# Editing a nanobody against a Thermithiobacillus DUF2007 protein

A phenylalanine on a helix stood at the centre of the modelled site on this target, a DUF2007 domain-containing protein from Thermithiobacillus. The binder was a nanobody. All structures and binding outcomes here were computed, and none was measured.

Target sequence: MRKIYQAANLFEAQILRDRLEAAHLRAEVFNAHAHSAAGALPVTEIYPEVWILEDNDWDLALRVLGEYQAELQAGNQCERRCQKCGEMVPGNFASCWNCGTELAEDC

Starting nanobody: QVQLQESGGGLVQPGGSLRLSCAASGSISSMLLLGWYRQAPGKQRELVAAILIGGTTHYADSVKGRFTISRDNAKNTVYLQMNSLKPEDTAVYYCTAIEYGSNESYWGQGTQVTVSS

Structure prediction before any mutation:
Amino acid sequence: MRKIYQAANLFEAQILRDRLEAAHLRAEVFNAHAHSAAGALPVTEIYPEVWILEDNDWDLALRVLGEYQAELQAGNQCERRCQKCGEMVPGNFASCWNCGTELAEDC
Amino acid sequence: QVQLQESGGGLVQPGGSLRLSCAASGSISSMLLLGWYRQAPGKQRELVAAILIGGTTHYADSVKGRFTISRDNAKNTVYLQMNSLKPEDTAVYYCTAIEYGSNESYWGQGTQVTVSS
């Protein structure tokens, strides 16, 4: 198993997990606090994690994640050019999705 | 900060329909995620439906084809149209939103939906 994503909230994590399963990639959400489900809705202090159960699915899972993140950003039309590798990145990203470099320009 | 208030719950027979509304005290047009969760007695809360900021919708497998999520940005309201209701849909339904940028989450107090003959 490998962690592919740490979500800011359970809502985001569950949608991603469902997208991965729709692509026939086995995935689970951890830190959803299934053991504490009788309590309040998601704890903001503990971040949900999305894990890929089959390591061989990693490259396909990254493509699904990238498509999902693009859907979350469809309302943002500006793009930023990474100063290190030249990749065009959606303007709401703080870091380049290709090389990880922190982007210097804002939209 | 945004306050969410659900309405439209109630008692309905199997096969019936209900429309839930979620009124927000502020703008919903820029929310990262808008949606509905439900929790039945003795069960974990589960995601029912969502609208992503780009307009794409998402549904749990158990409600696909029966439920439709929508929004009216001018009224700052999210809707859940529930058709062909089953006893298994009995739950408290919660409206929820995630604010873009801050990732702050907002939750309503819930509305009871009971499907019983």

Numbering runs sequentially along each chain and follows no antibody scheme. Edited residues are always the binder's, and their contact partners the target's. Each design was built from and compared with the working design, the best so far.

At the start, the binder's Leu33, Tyr37, Leu47, Ala50, Thr96 and Ile98 surrounded that phenylalanine, Phe11, while CDR2 reached the target's Tyr68, Glu71 and Leu72.

## Design 1: His58→Thr and Asn103→Leu

These edits sent predicted binding downward. His58 in CDR2 had rested against Ile15 and hydrogen-bonded to Asp18, and Asn103 in CDR3 had touched Ala8. No reliable pose emerged, but threonine may have been too short to reach Asp18.

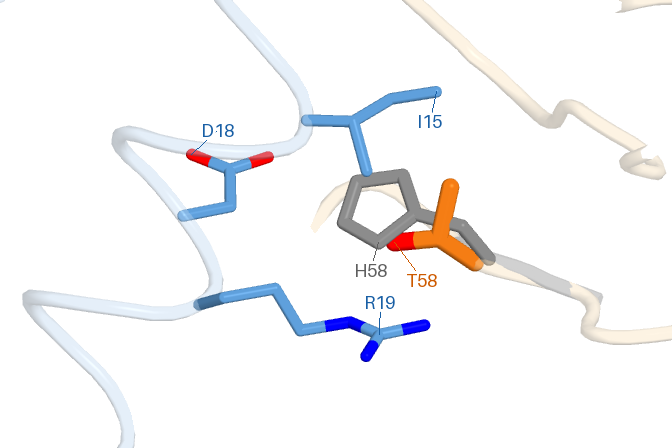
His58→Thr overlaid on the earlier pose near Ile15, Asp18 and Arg19, with the old side chain gray, the new one orange and target residues blue. Only one of the repeated predictions is pictured each time, with dashes for its possible hydrogen bonds; the text follows the consensus of the predictions, so the two can differ.

## Design 2: His58→Tyr and Tyr100→Arg

This pair rendered the binder less potent in the prediction, with its placement uncertain. Tyr100 in CDR3 had only grazed Asn76. Tyrosine at 58 kept a ring but could not carry a positive charge beside Asp18, as histidine sometimes can.

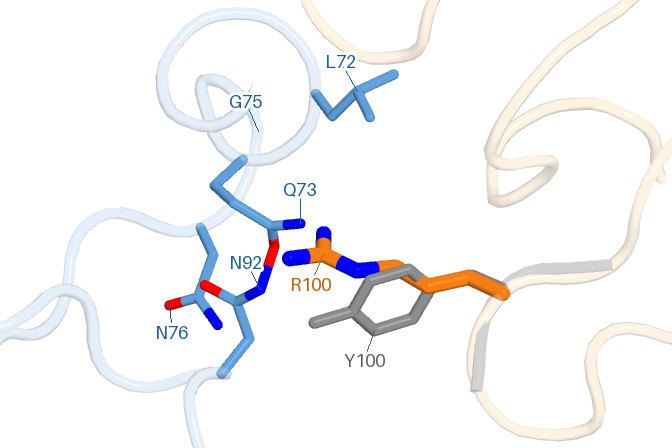
Tyr100→Arg overlaid on the earlier pose near Leu72, Gln73 and Asn76.

## Design 3: Gly54→Asp and Glu104→Ala

The computed outcome was a loss of binding, without a dependable pose. Gly54 in CDR2 had brushed Glu71, which might repel an aspartate. Glu104 in CDR3 had no lasting contact to lose.

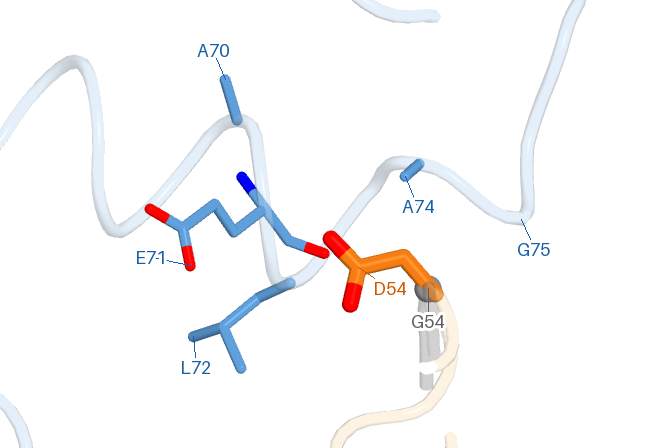
Gly54→Asp overlaid on the earlier pose near Glu71 and Leu72.

## Design 4: Ala50→Pro and Leu52→Trp

With these CDR2 edits, affinity was expected to decrease. Ala50 had lain against Phe11, and Leu52 against Tyr68, Glu71 and Leu72. The new pose was unresolved; proline may have distorted the strand, or tryptophan crowded the helix.

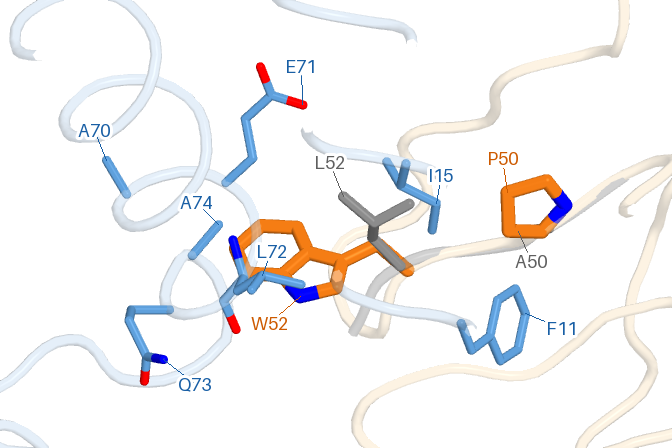
Leu52→Trp and Ala50→Pro overlaid on the earlier pose near Phe11, Ile15, Glu71 and Leu72.

## Design 5: Ala50→Asp and Ser105→His

Predicted binding moved downward, and the binder could not be placed reliably. Ser105 in CDR3 had made no stable contact, so the likelier cost was burying a charge against Phe11.

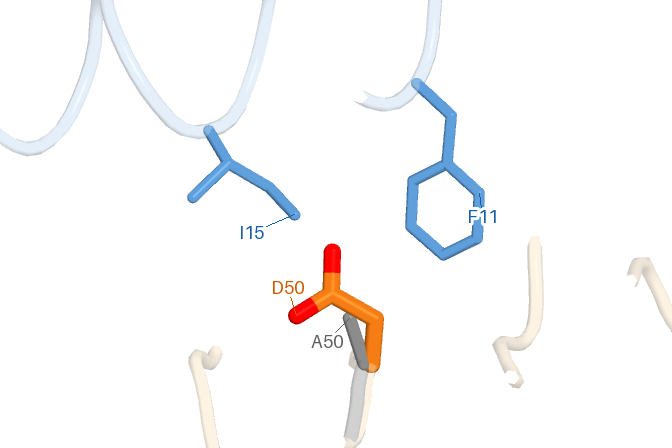
Ala50→Asp overlaid on the earlier pose near Phe11 and Ile15.

## Design 6: Leu52→Ile and Asn103→Leu

These edits made the binder less potent as modelled, leaving no trustworthy pose. Isoleucine branches closer to the backbone and may have fitted Tyr68 and Leu72 poorly, although replacing Asn103 beside Ala8 could equally have been responsible.

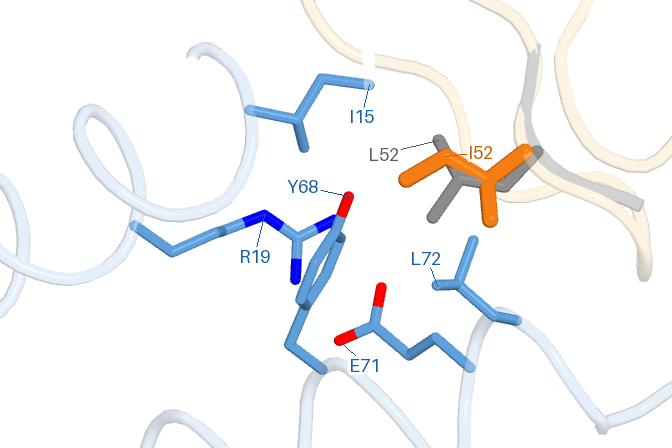
Leu52→Ile overlaid on the earlier pose near Tyr68, Glu71 and Leu72.

## Design 7: Ile53→Val and Ser105→Glu

The predicted outcome was a large gain in binding. The pose shifted: Ile53 in CDR2 had leaned on Leu72, whereas Val53 met Phe93 and formed a backbone-to-backbone hydrogen bond with Ala94. Glu105 only skimmed Asn9.

The binder also gained hydrogen bonds from Ser29 to the Cys96 backbone, Thr56 to Glu71 and Asn73 to Ser95. The smaller valine may have let this target loop approach, though neither edit was tested alone. This became the working design.

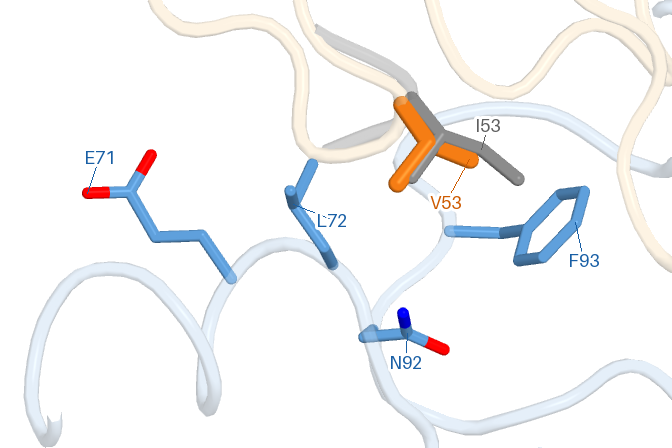
Ile53→Val near Leu72, Asn92 and Phe93, with the old binder overlaid on the new pose.

## Design 8: Gly54→Ser, Thr56→Ser and Glu104→Ala

Given these edits, affinity was predicted to fall. Ser54 pressed against Glu71, Ser56 kept threonine's hydrogen bond to it, and position 104 stayed out of contact. However, the binder's bonds to Ala94, Ser95 and Cys96 disappeared, suggesting a looser hold on the loop.

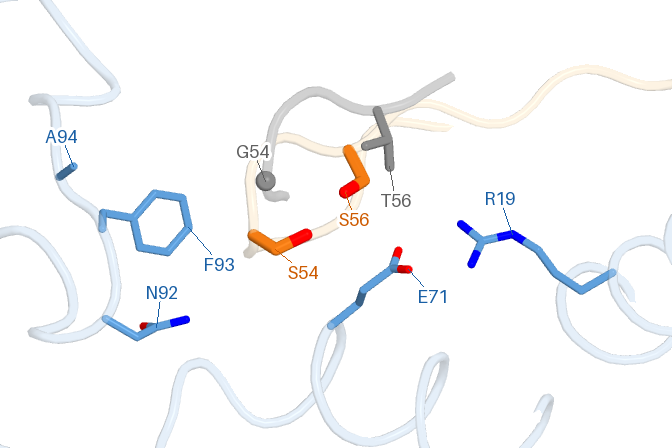
Gly54→Ser and Thr56→Ser near Glu71, Phe93 and Ala94.

## Design 9: Leu32→Ile, Val53→Thr and Ile98→Val

Predicted binding dropped steeply, and no credible pose remained. Leu32 in CDR1 had contacted Leu72, Val53 had met Phe93, and Ile98 in CDR3 had touched Asn9 and Phe11. A polar hydroxyl beside Phe93 may have been costly, but the edits could not be separated.

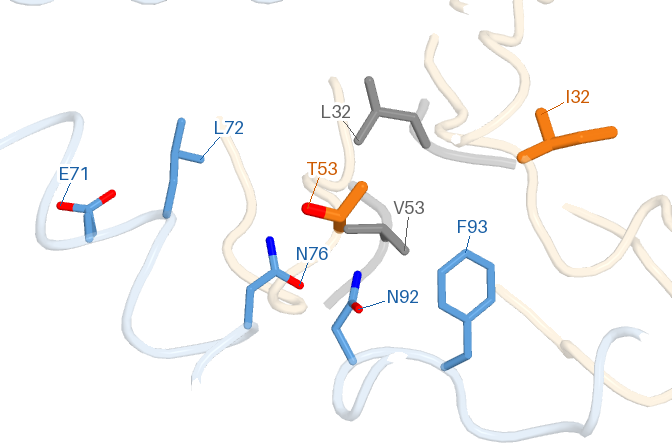
Val53→Thr and Leu32→Ile near Leu72 and Phe93.

## Design 10: Gly54→Ser and Glu104→Ala

This pair rendered the binder far less potent in the model, with an uncertain pose. Gly54's light contacts with Glu71, Asn92 and Ala94 did not explain so large a fall. Design 8 differed only by having Ser56, which apparently suited this combination better than threonine.

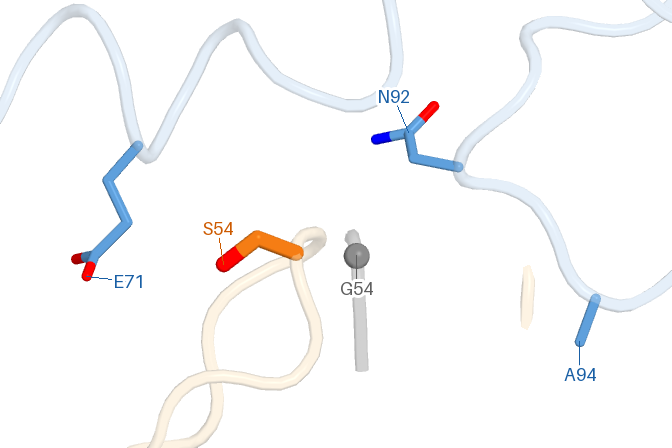
Gly54→Ser near Glu71, Asn92 and Ala94.

## Design 11: Ser27→Leu, Gly54→Ser and Thr56→Ser

The computed outcome was a gain in binding. In CDR1, Ser27 had grazed Trp97, while the longer Leu27 settled against Asn98. Both new serines hydrogen-bonded to Glu71, a good match for a carboxylate. The binder's Ser29 gained contact with Trp97 and a bond to its backbone, although Leu33 left Glu12.

Design 8 had the same serines, so the difference lay in adding Leu27, keeping Glu104, or both. This became the working design.

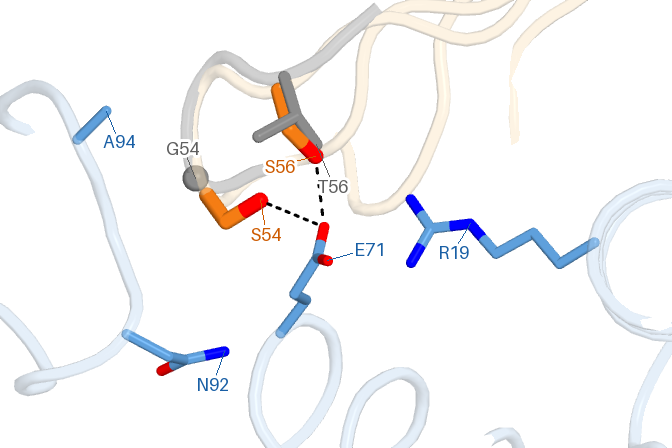
Gly54→Ser and Thr56→Ser near Arg19, Glu71 and Ala94.

## Design 12: Gly55→Glu and Asn103→His

With these edits, affinity was expected to stay about level. Glu55 in CDR2 lost glycine's faint contact with Ala94. His103 lay against Ala8 and hydrogen-bonded to Glu12, where asparagine had only brushed Ala8 and Asn9. Lost contacts with Trp97 and Asn98 perhaps offset those gains, and the edits were not kept.

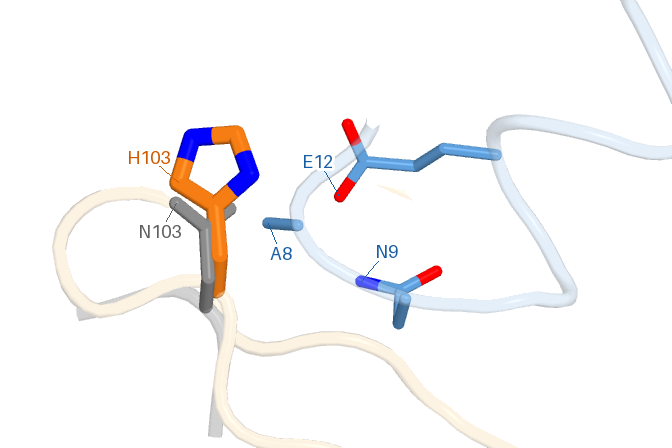
Asn103→His near Ala8, Asn9 and Glu12, with the old binder overlaid on the new pose.

## Design 13: Ser30→Tyr and Ile98→Gly

Predicted binding turned sharply downward, with no reliable placement. Ser30 in CDR1 had sat against Trp97, where tyrosine may have been too bulky. Glycine at 98 left no side chain for Asn9 or Phe11 and could have loosened CDR3.

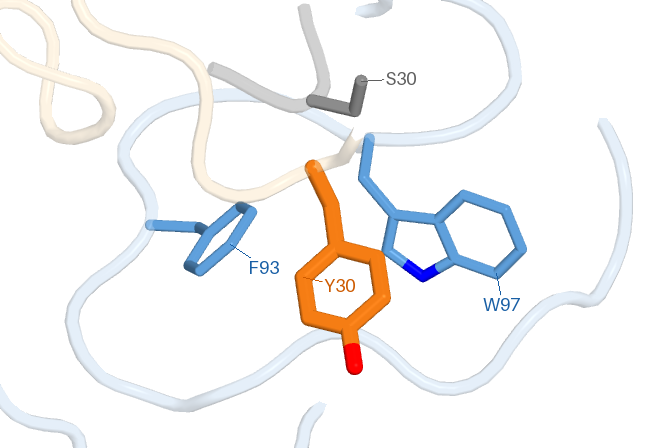
Ser30→Tyr overlaid on the earlier pose near Phe93 and Trp97.

## Design 14: Leu52→Glu and Ser54→Ala

These edits left the binder much less potent in the prediction. Glu52 touched Ile15 instead of Leu72, and Ala54 could not keep serine's hydrogen bond to Glu71. The binder also lost the Ser56 bond to Glu71 and the Tyr37 bond to Gln14. An acid probably suited this hydrophobic patch beside Glu71 poorly.

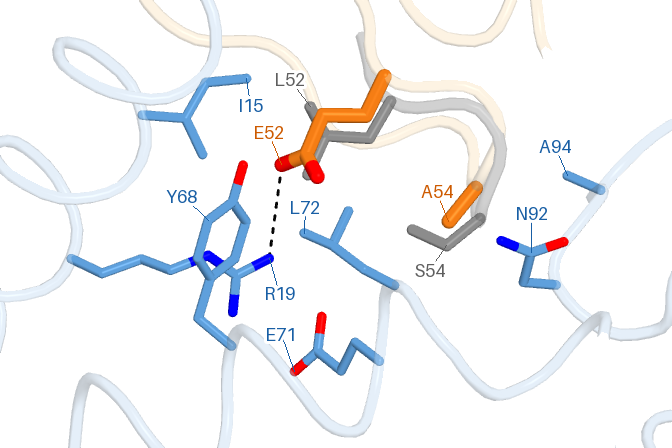
Leu52→Glu and Ser54→Ala near Ile15, Glu71 and Leu72.

## Design 15: Val53→Ile and Ser54→Gly

The modelled outcome of these reversions was a loss of binding. Ile53 left Phe93 and Ala94 for Leu72, Gln73 and Ala74, while Gly54 bonded to Glu71 through the backbone. Binder contacts with Trp97 and Gly100 also vanished, consistent with valine favoring the loop.

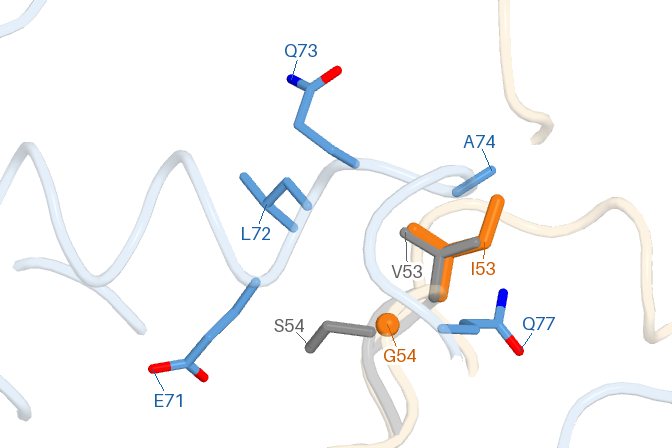
Val53→Ile and Ser54→Gly near Glu71, Leu72 and Ala74, with the old binder overlaid on the new pose.

## Design 16: Ser29→Ala and Ile98→Thr

With this pair, affinity was predicted to increase. Ala29 gave up serine's hold on Trp97 and only brushed the loop. Thr98 traded isoleucine's contacts with Asn9 and Phe11 for a hydrogen bond to Asn9. Elsewhere, the binder's Leu33 gained Glu12, Ala50 gained Ile15 and Leu52 gained Tyr68. Closer seating on the helices may have outweighed the losses, and both edits were kept.

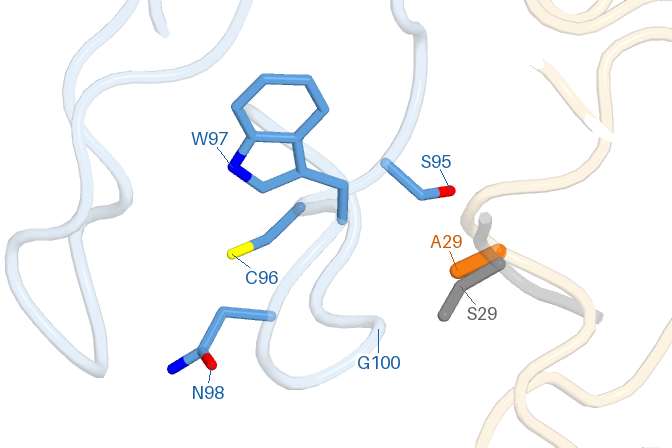
Ser29→Ala near Ser95, Cys96 and Trp97.

## The final design

Design 16 was the best overall, with a confidently modelled interface and far stronger predicted binding than the start. It carried Ser27→Leu, Ser29→Ala, Ile53→Val, Gly54→Ser, Thr56→Ser, Ile98→Thr and Ser105→Glu.

Final nanobody: QVQLQESGGGLVQPGGSLRLSCAASGLIASMLLLGWYRQAPGKQRELVAAILVSGSTHYADSVKGRFTISRDNAKNTVYLQMNSLKPEDTAVYYCTATEYGSNEEYWGQGTQVTVSS

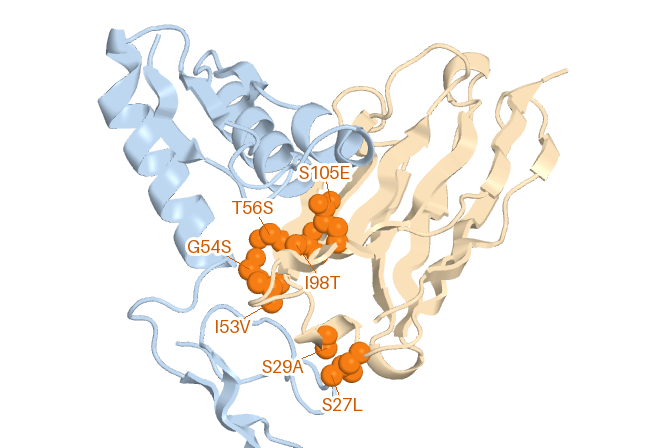
The final complex, with the target pale blue, the binder pale orange and side chains that differ from the start as orange spheres.

## What this target wants from a binder

The predictions favored a largely nonpolar core. The binder's Leu33, Tyr37, Leu47, Ala50 and Thr96 enclosed Phe11, while Leu32 and Leu52 covered Leu72. Around it, they favored hydrogen-bonding side chains: Tyr37 for the target's Gln14, His58 for Asp18, Ser54 and Ser56 for Glu71, Thr98 for Asn9 and Glu105 for His35.

They also favored holding the target loop from Phe93 to Glu102. This involved a compact hydrophobic Val53 at Phe93 and Ala94, Ser30 at Trp97, Leu27 at Asn98, and polar framework residues Arg71 and Asn73 at Ser95.

Because edits always came in groups, the warnings are inferences. The predictions disfavored designs with acids at binder positions 50, 52 or 54, bulky rings at 30 or 52, glycine at 98, or replacements for His58, Leu52 or Glu104, although contacts never explained the last.